Designing a nanobody against a bacterial YCII-related domain-containing protein

The surface this nanobody covers runs across helices and neighbouring strands of the target, mixing hydrophobic side chains with charged ones. Every structure and binding effect described here is predicted by computation rather than measured.

Target sequence: MKYLCQVWFDGTRLDAMTKEEKHRLDSDSLGYDRDLMASGHMIHAEALQSPSAAVTVRVRNGETAVTDGPFIETKEYLGGFILIDAKDLNDAIRVAAGIPLAKLGAIEVRPIYSFGLEL

Starting nanobody: QVQLQESGGGLVQPGGSLRLSCAASGSDFSIYNMGWYRQAPGKQREQVATIKYLGRTYYADSVKGRFTISRDNAKNTVYLQMNSLKPEDTAVYYCNARSGGFFGSDDDSWGQGTQVTVSS

Residues are numbered sequentially along each chain, not by an antibody scheme. Substitutions are always in the binder, and the partners they touch belong to the target. Each design is built on and compared with the working design, the best so far.

Design 1. Problem: Binder Gly101, in CDR3, grazes target Asp26 and Leu30. Is p.Gly101Asp predicted to bind more tightly or more loosely? Solution: Much more loosely, so it is dropped. No reliable pose emerges. The new carboxylate may be crowded here and repelled by Asp26.

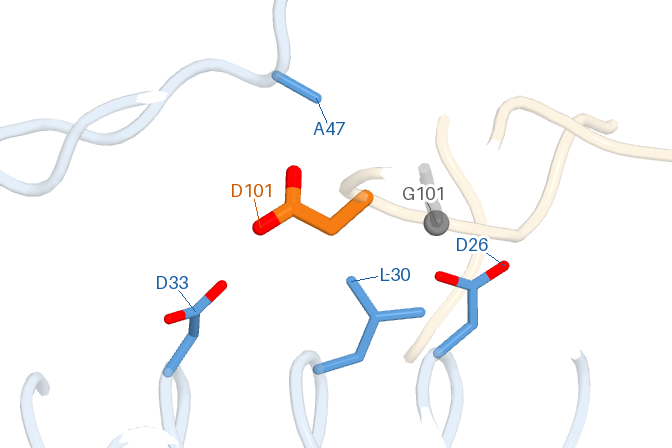
The p.Gly101Asp site near target Asp26 and Leu30, with the old side chain gray, the new one orange and target residues blue. In every panel, a dashed line is a polar contact in that particular model; the text goes by what most predictions agree on, which may be fewer bonds.

Design 2. Problem: In CDR2, Tyr53 contacts target Leu30 and Asp33, and Arg56 contacts His44. In CDR3, Gly100 brushes Leu30, while Phe103 lies against Leu14, Lys22, Leu25 and Asp26. Should p.Tyr53Arg, p.Arg56Ile, p.Gly100Thr and p.Phe103Leu together be expected to gain binding? Solution: No, predicted binding falls steeply, and the set is discarded. The complex cannot be modelled with confidence. Losing two aromatic rings is a plausible cause, but no substitution can be singled out.

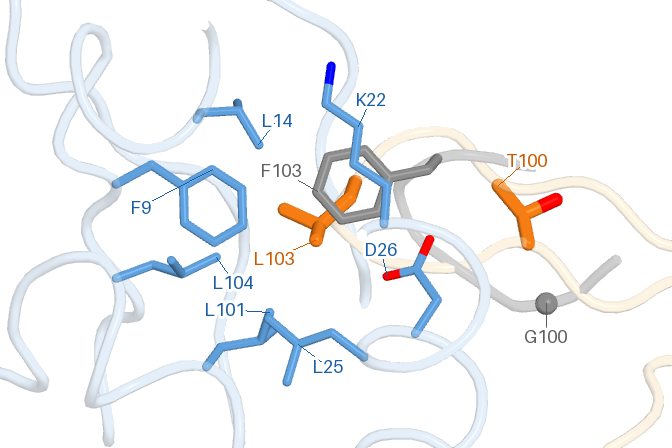
The p.Phe103Leu and p.Gly100Thr sites, with target Leu14, Lys22, Leu25 and Asp26.

Design 3. Problem: Ile31, in CDR1, rests on target Leu30. Does p.Ile31Leu leave predicted affinity intact? Solution: Yes, it is about the same, and Ile31 stays. Leucine touches the same residue, as expected of a similarly sized hydrophobic side chain.

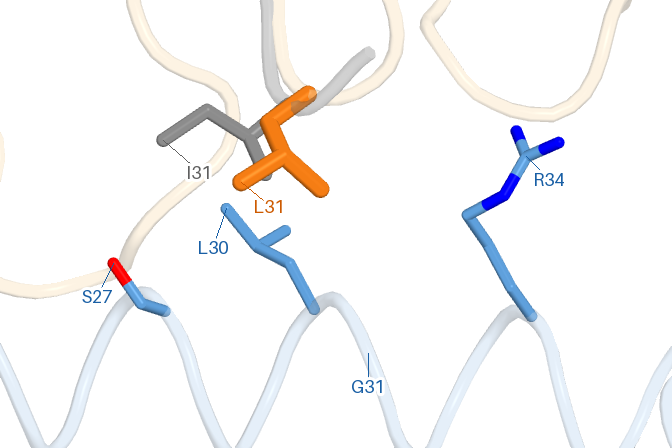
The p.Ile31Leu site, with target Leu30 and Arg34.

Design 4. Problem: Leu54, in CDR2, meets target Asp33, Arg34, Met37 and Met42. Gly101 skims Asp26 and Leu30, Phe102 sits against Phe9, Ala47 and Gly79, and Phe103 occupies the patch around Leu14 and Leu25. Do p.Leu54Pro, p.Gly101Lys, p.Phe102Gln and p.Phe103Ile tighten or loosen modelled binding? Solution: They loosen it greatly and are not kept. No dependable pose results. Three well-packed hydrophobic side chains change at once, which probably costs much of the interface, though their shares are unknown.

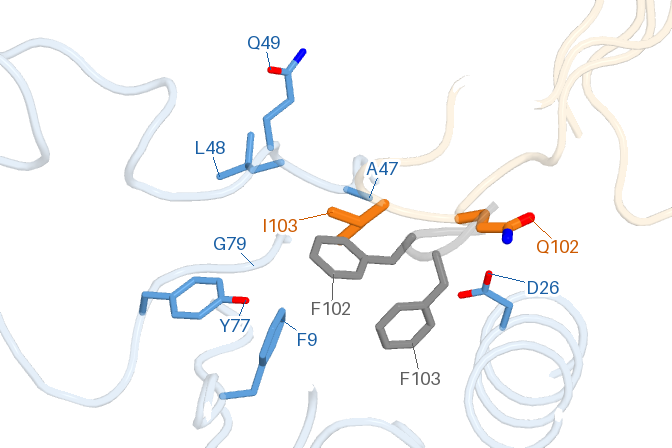
The p.Phe103Ile and p.Phe102Gln variant laid onto the earlier design's pose, with target Phe9, Asp26, Ala47 and Gly79.

Design 5. Problem: Phe103 packs against target Leu14, Lys22, Leu25 and Asp26, and its backbone hydrogen-bonds to Asp26. Is p.Phe103Asn a predicted gain-of-binding variant? Solution: No, it loses binding in the prediction, so Phe103 remains. The pose becomes uncertain. A small polar amide presumably cannot cover the leucines and the lysine's hydrocarbon stem as a ring does.

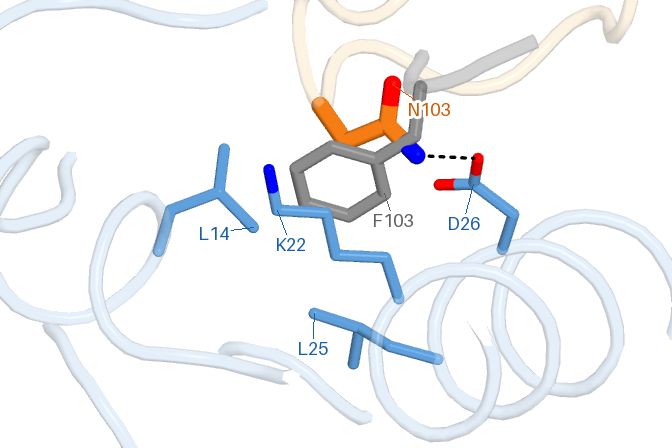
The p.Phe103Asn site, with target Leu14, Lys22, Leu25 and Asp26.

Design 6. Problem: Lys52, in CDR2, forms a salt bridge with target Glu46, and Arg56 packs against and hydrogen-bonds to His44. Gly101 lightly touches Asp26 and Leu30, while Asp107, in CDR3, has no steady partner. Is computed affinity preserved by p.Lys52His, p.Arg56Phe, p.Gly101Ser and p.Asp107Glu? Solution: Yes, it is roughly unchanged, and the set is not adopted. His52 hydrogen-bonds to the Ala45 backbone, Phe56 lies on Ile43 and His44, Ser101 hydrogen-bonds to Asp26, and Glu107 stays free. The salt bridge and Tyr53's packing on Asp33 disappear, so gains and losses may cancel.

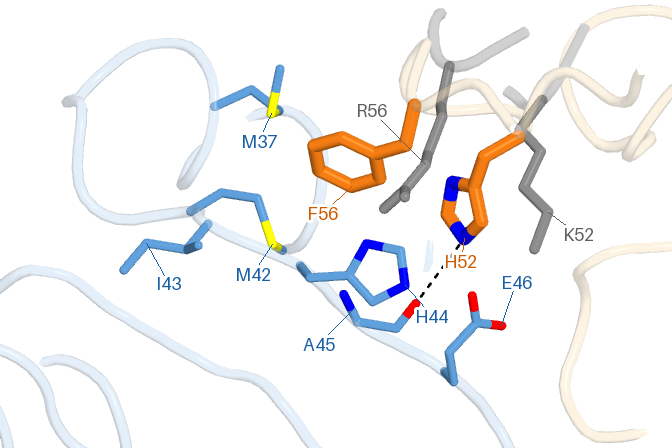
The p.Arg56Phe and p.Lys52His sites, with target Ile43, His44, Ala45 and Glu46.

Design 7. Problem: Lys52 pairs with target Glu46. Is p.Lys52His alone predicted to make a tighter or a looser binder? Solution: Tighter, and it becomes the working design. His52 packs against His44 and hydrogen-bonds to both Glu46 and the Ala45 backbone. Binder Leu54 shifts its contacts from Arg34 toward His44 and Ala45. A rigid polar ring seems to fit this strand better than a flexible lysine.

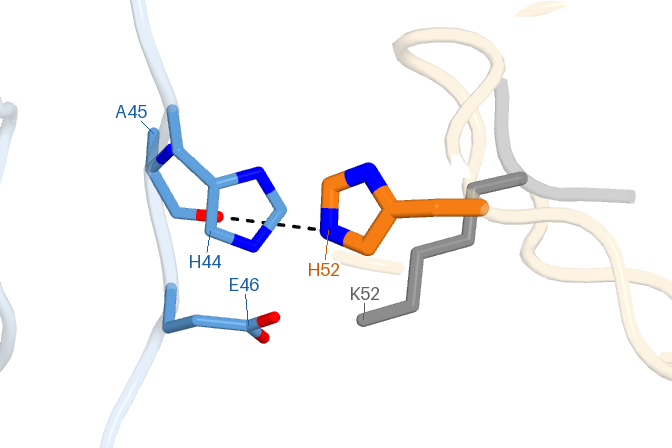
The p.Lys52His site, with target His44, Ala45 and Glu46.

Design 8. Problem: Phe102 now touches target Phe9, Leu48 and Gly79, with a backbone hydrogen bond to Asp26. Should p.Phe102Tyr be expected to gain binding? Solution: No, the predicted effect is neutral, and Phe102 stays. Tyrosine keeps Phe9, Gly79 and the backbone bond, exchanging Leu48 for Ala47 and target Leu101. The ring apparently does the work, with little added by the hydroxyl.

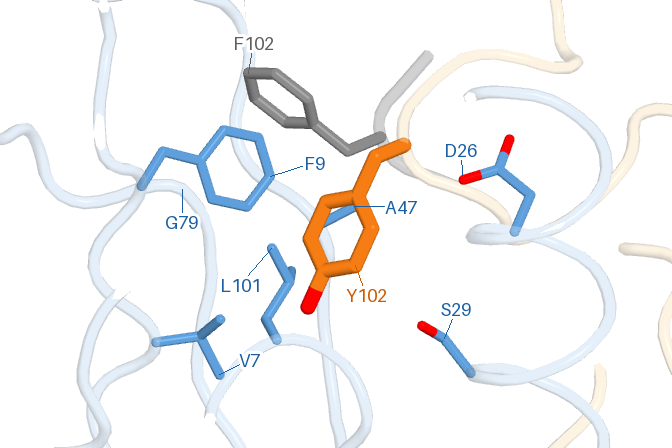
The p.Phe102Tyr site, with target Phe9, Ala47, Gly79 and Leu101.

Design 9. Problem: Tyr53 lies on target Leu30 and Asp33, hydrogen-bonds to Asp33, and makes a backbone bond to Arg34. Does modelled affinity stay intact with p.Tyr53Gly? Solution: No, it drops sharply, and tyrosine is retained. No trustworthy pose is found. Glycine removes both ring and hydroxyl, probably leaving the target helix uncovered and CDR2 more flexible.

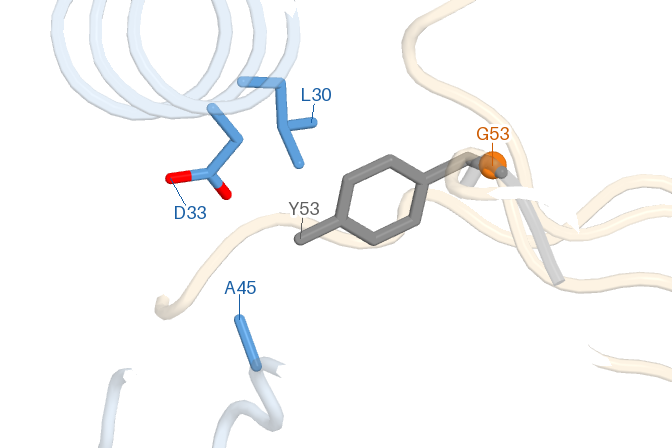
The p.Tyr53Gly site, with target Leu30, Asp33 and Ala45.

Design 10. Problem: Phe102 nestles among target Phe9, Leu48 and Gly79. Does p.Phe102Asp tighten or loosen predicted binding? Solution: It loosens it and is set aside. Aspartate touches Phe9 and Ala47 and keeps the backbone bond to Asp26, but misses Leu48 and Gly79. A short, charged side chain likely suits this nonpolar site less than either aromatic ring.

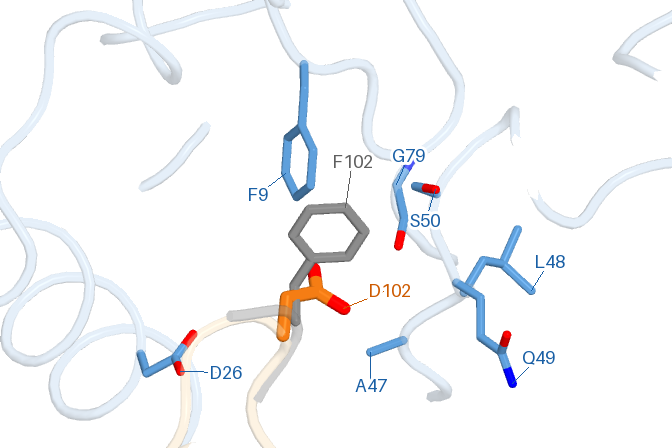
The p.Phe102Asp site, with target Phe9, Asp26, Ala47 and Leu48.

Design 11. Problem: His52 engages target His44, Ala45 and Glu46. Is p.His52Thr a gain-of-binding variant in the model? Solution: No, modelled binding weakens, so histidine stays. Thr52 makes no lasting contact, and binder Leu54 leaves His44 and Ala45 for Arg34. Threonine is probably too short to reach the strand.

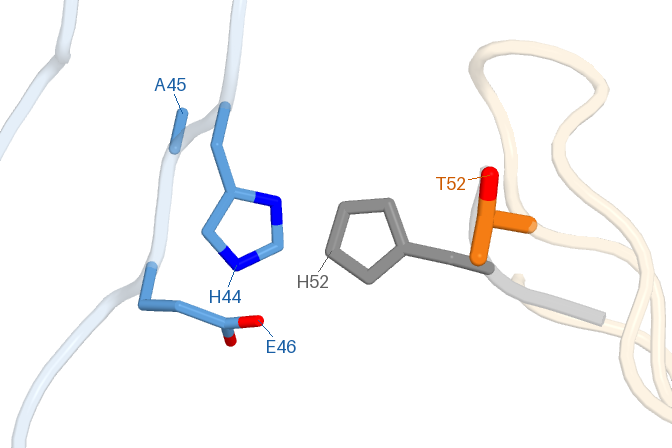
The p.His52Thr site, with target His44, Ala45 and Glu46.

Design 12. Problem: Ile31 packs against target Leu30. Does p.Ile31Asp leave predicted affinity as it is? Solution: No, predicted affinity actually increases, and this becomes the working design. Asp31 still touches Leu30 and adds a salt bridge to Arg34, which also gains a hydrogen bond from the backbone of binder Ser30. The charge pairing, unavailable to isoleucine or leucine, likely explains the gain.

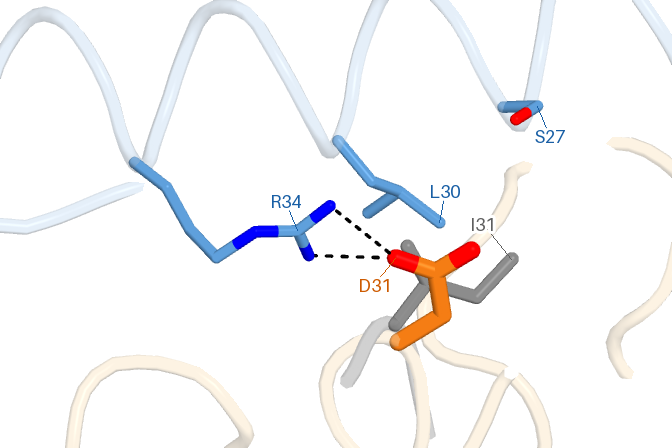
The p.Ile31Asp site, with target Ser27, Leu30 and Arg34.

Design 13. Problem: Ser30, in CDR1, touches target Arg34 and bonds to it through the backbone. Is p.Ser30Gln expected to bind more tightly or more loosely? Solution: Neither; predicted affinity about matches the working design, which stands. Gln30 keeps the packing without the hydrogen bond, suggesting that this position is tolerant.

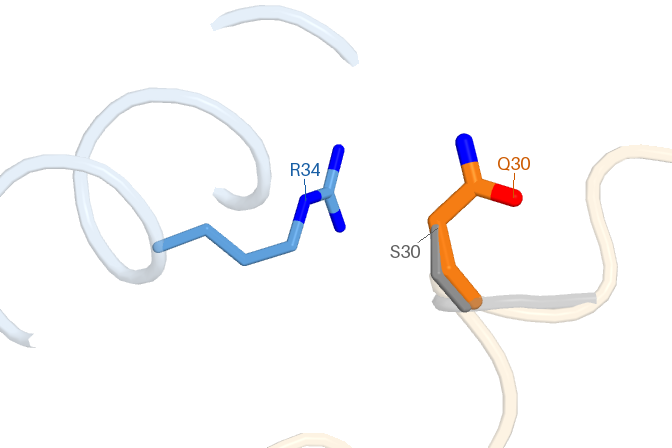
The p.Ser30Gln site, with target Arg34.

Design 14. Problem: Ser99, in CDR3, only just reaches target Leu30. Should p.Ser99Trp count as a predicted gain of binding? Solution: No, it comes out neutral and is not carried forward. Trp99 covers His23, Asp26 and Leu30 and hydrogen-bonds to Asp26, while binder Asp28 bonds to His23. However, Phe103 loses Leu25 and Gly104 loses its backbone bond to Asp26, so the new contacts may merely replace old ones.

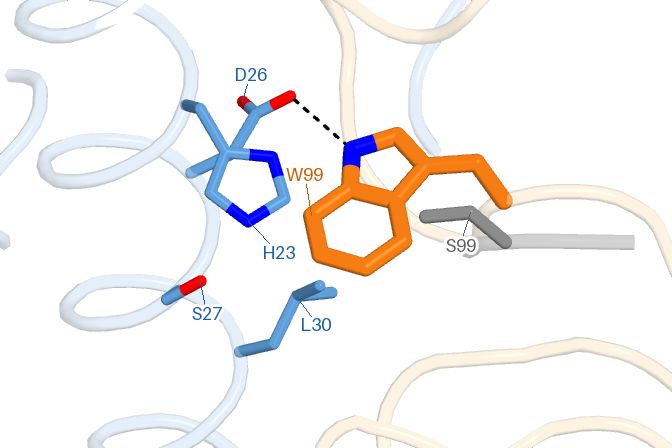
The p.Ser99Trp site, with target His23, Asp26 and Leu30.

Design 15. Problem: Ser30 contacts target Arg34, Arg56 contacts His44, and Phe103 meets Leu14, Lys22, Leu25 and Asp26. Ser105, in CDR3, has no steady partner. Do p.Ser30Gln, p.Arg56Phe, p.Phe103Trp and p.Ser105Gly leave computed affinity unchanged? Solution: No, computed affinity rises, and all four enter the working design. Gln30 and Trp103 keep their predecessors' contacts, Phe56 spans Ile43 and His44, and Gly105 stays unengaged. Leu54 regains Arg34, while His52 loses its packing on His44. The new rings may bury more nonpolar surface, but only p.Ser30Gln has been tried alone, with a neutral result, so the credit remains unassigned.

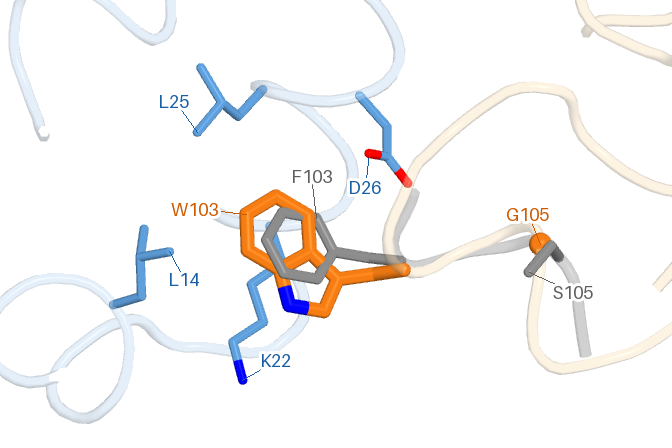
The p.Phe103Trp and p.Ser105Gly sites, with target Leu14, Lys22, Leu25 and Asp26.

Design 16. Problem: Gln30 touches target Arg34, Asp31 contacts Leu30 and Arg34, and Trp103 covers the Leu14 and Leu25 patch. Asp106, in CDR3, makes no stable contact. Do p.Gln30Ser, p.Asp31Ile, p.Trp103Phe and p.Asp106Glu give a tighter or a looser predicted binder? Solution: Far looser, so the working design stands. The Arg34 salt bridge vanishes, along with position 30's packing there, His52's bond to Glu46 and Phe102's contact with Leu48. Phe103 keeps the same partners, and Glu106 finds none. The lost bridge probably contributes, given design 12, but the four effects cannot be separated.

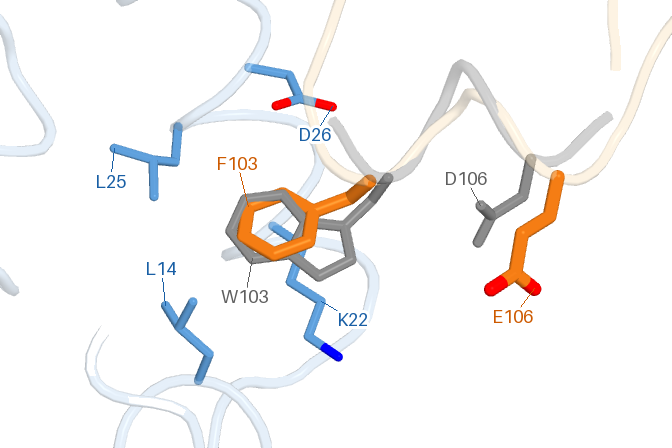
The p.Trp103Phe and p.Asp106Glu sites, with target Leu14, Lys22, Leu25 and Asp26.

The best overall is design 15, carrying p.Ser30Gln, p.Ile31Asp, p.Lys52His, p.Arg56Phe, p.Phe103Trp and p.Ser105Gly. It is predicted to bind far better than the starting nanobody, with moderate confidence in the modelled interface.

Final nanobody: QVQLQESGGGLVQPGGSLRLSCAASGSDFQDYNMGWYRQAPGKQREQVATIHYLGFTYYADSVKGRFTISRDNAKNTVYLQMNSLKPEDTAVYYCNARSGGFWGGDDDSWGQGTQVTVSS

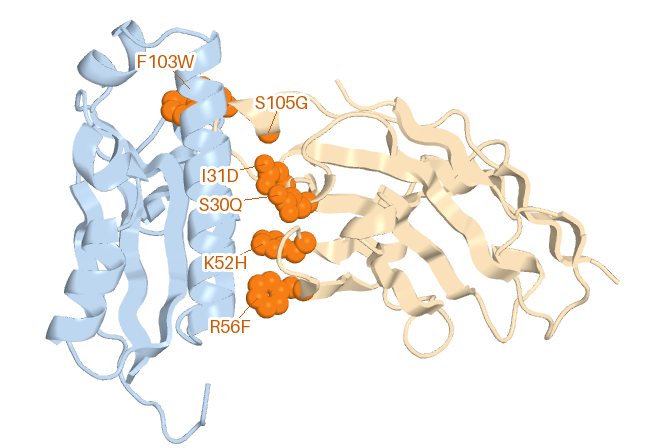
The final complex, with the target pale blue, the binder pale orange and side chains that differ from the start as orange spheres.

The predictions favor aromatic rings at binder positions 102 and 103: phenylalanine or tyrosine at 102 against target Phe9 and Gly79, and tryptophan or phenylalanine at 103 against Leu14 and Leu25. The backbone of binder residues 102 to 104 hydrogen-bonds to target Asp26. In CDR2, they favor histidine at 52 to bond with target Ala45 and Glu46, and tyrosine at 53 over Leu30 and Asp33. Binder Leu54 and Phe56 add hydrophobic cover from target Met37 to His44, though neither is tested alone. In CDR1, they favor aspartate at 31, opposite target Arg34. They disfavor aspartate at binder positions 101 and 102, asparagine at 103, and shrinking 52 to threonine or 53 to glycine.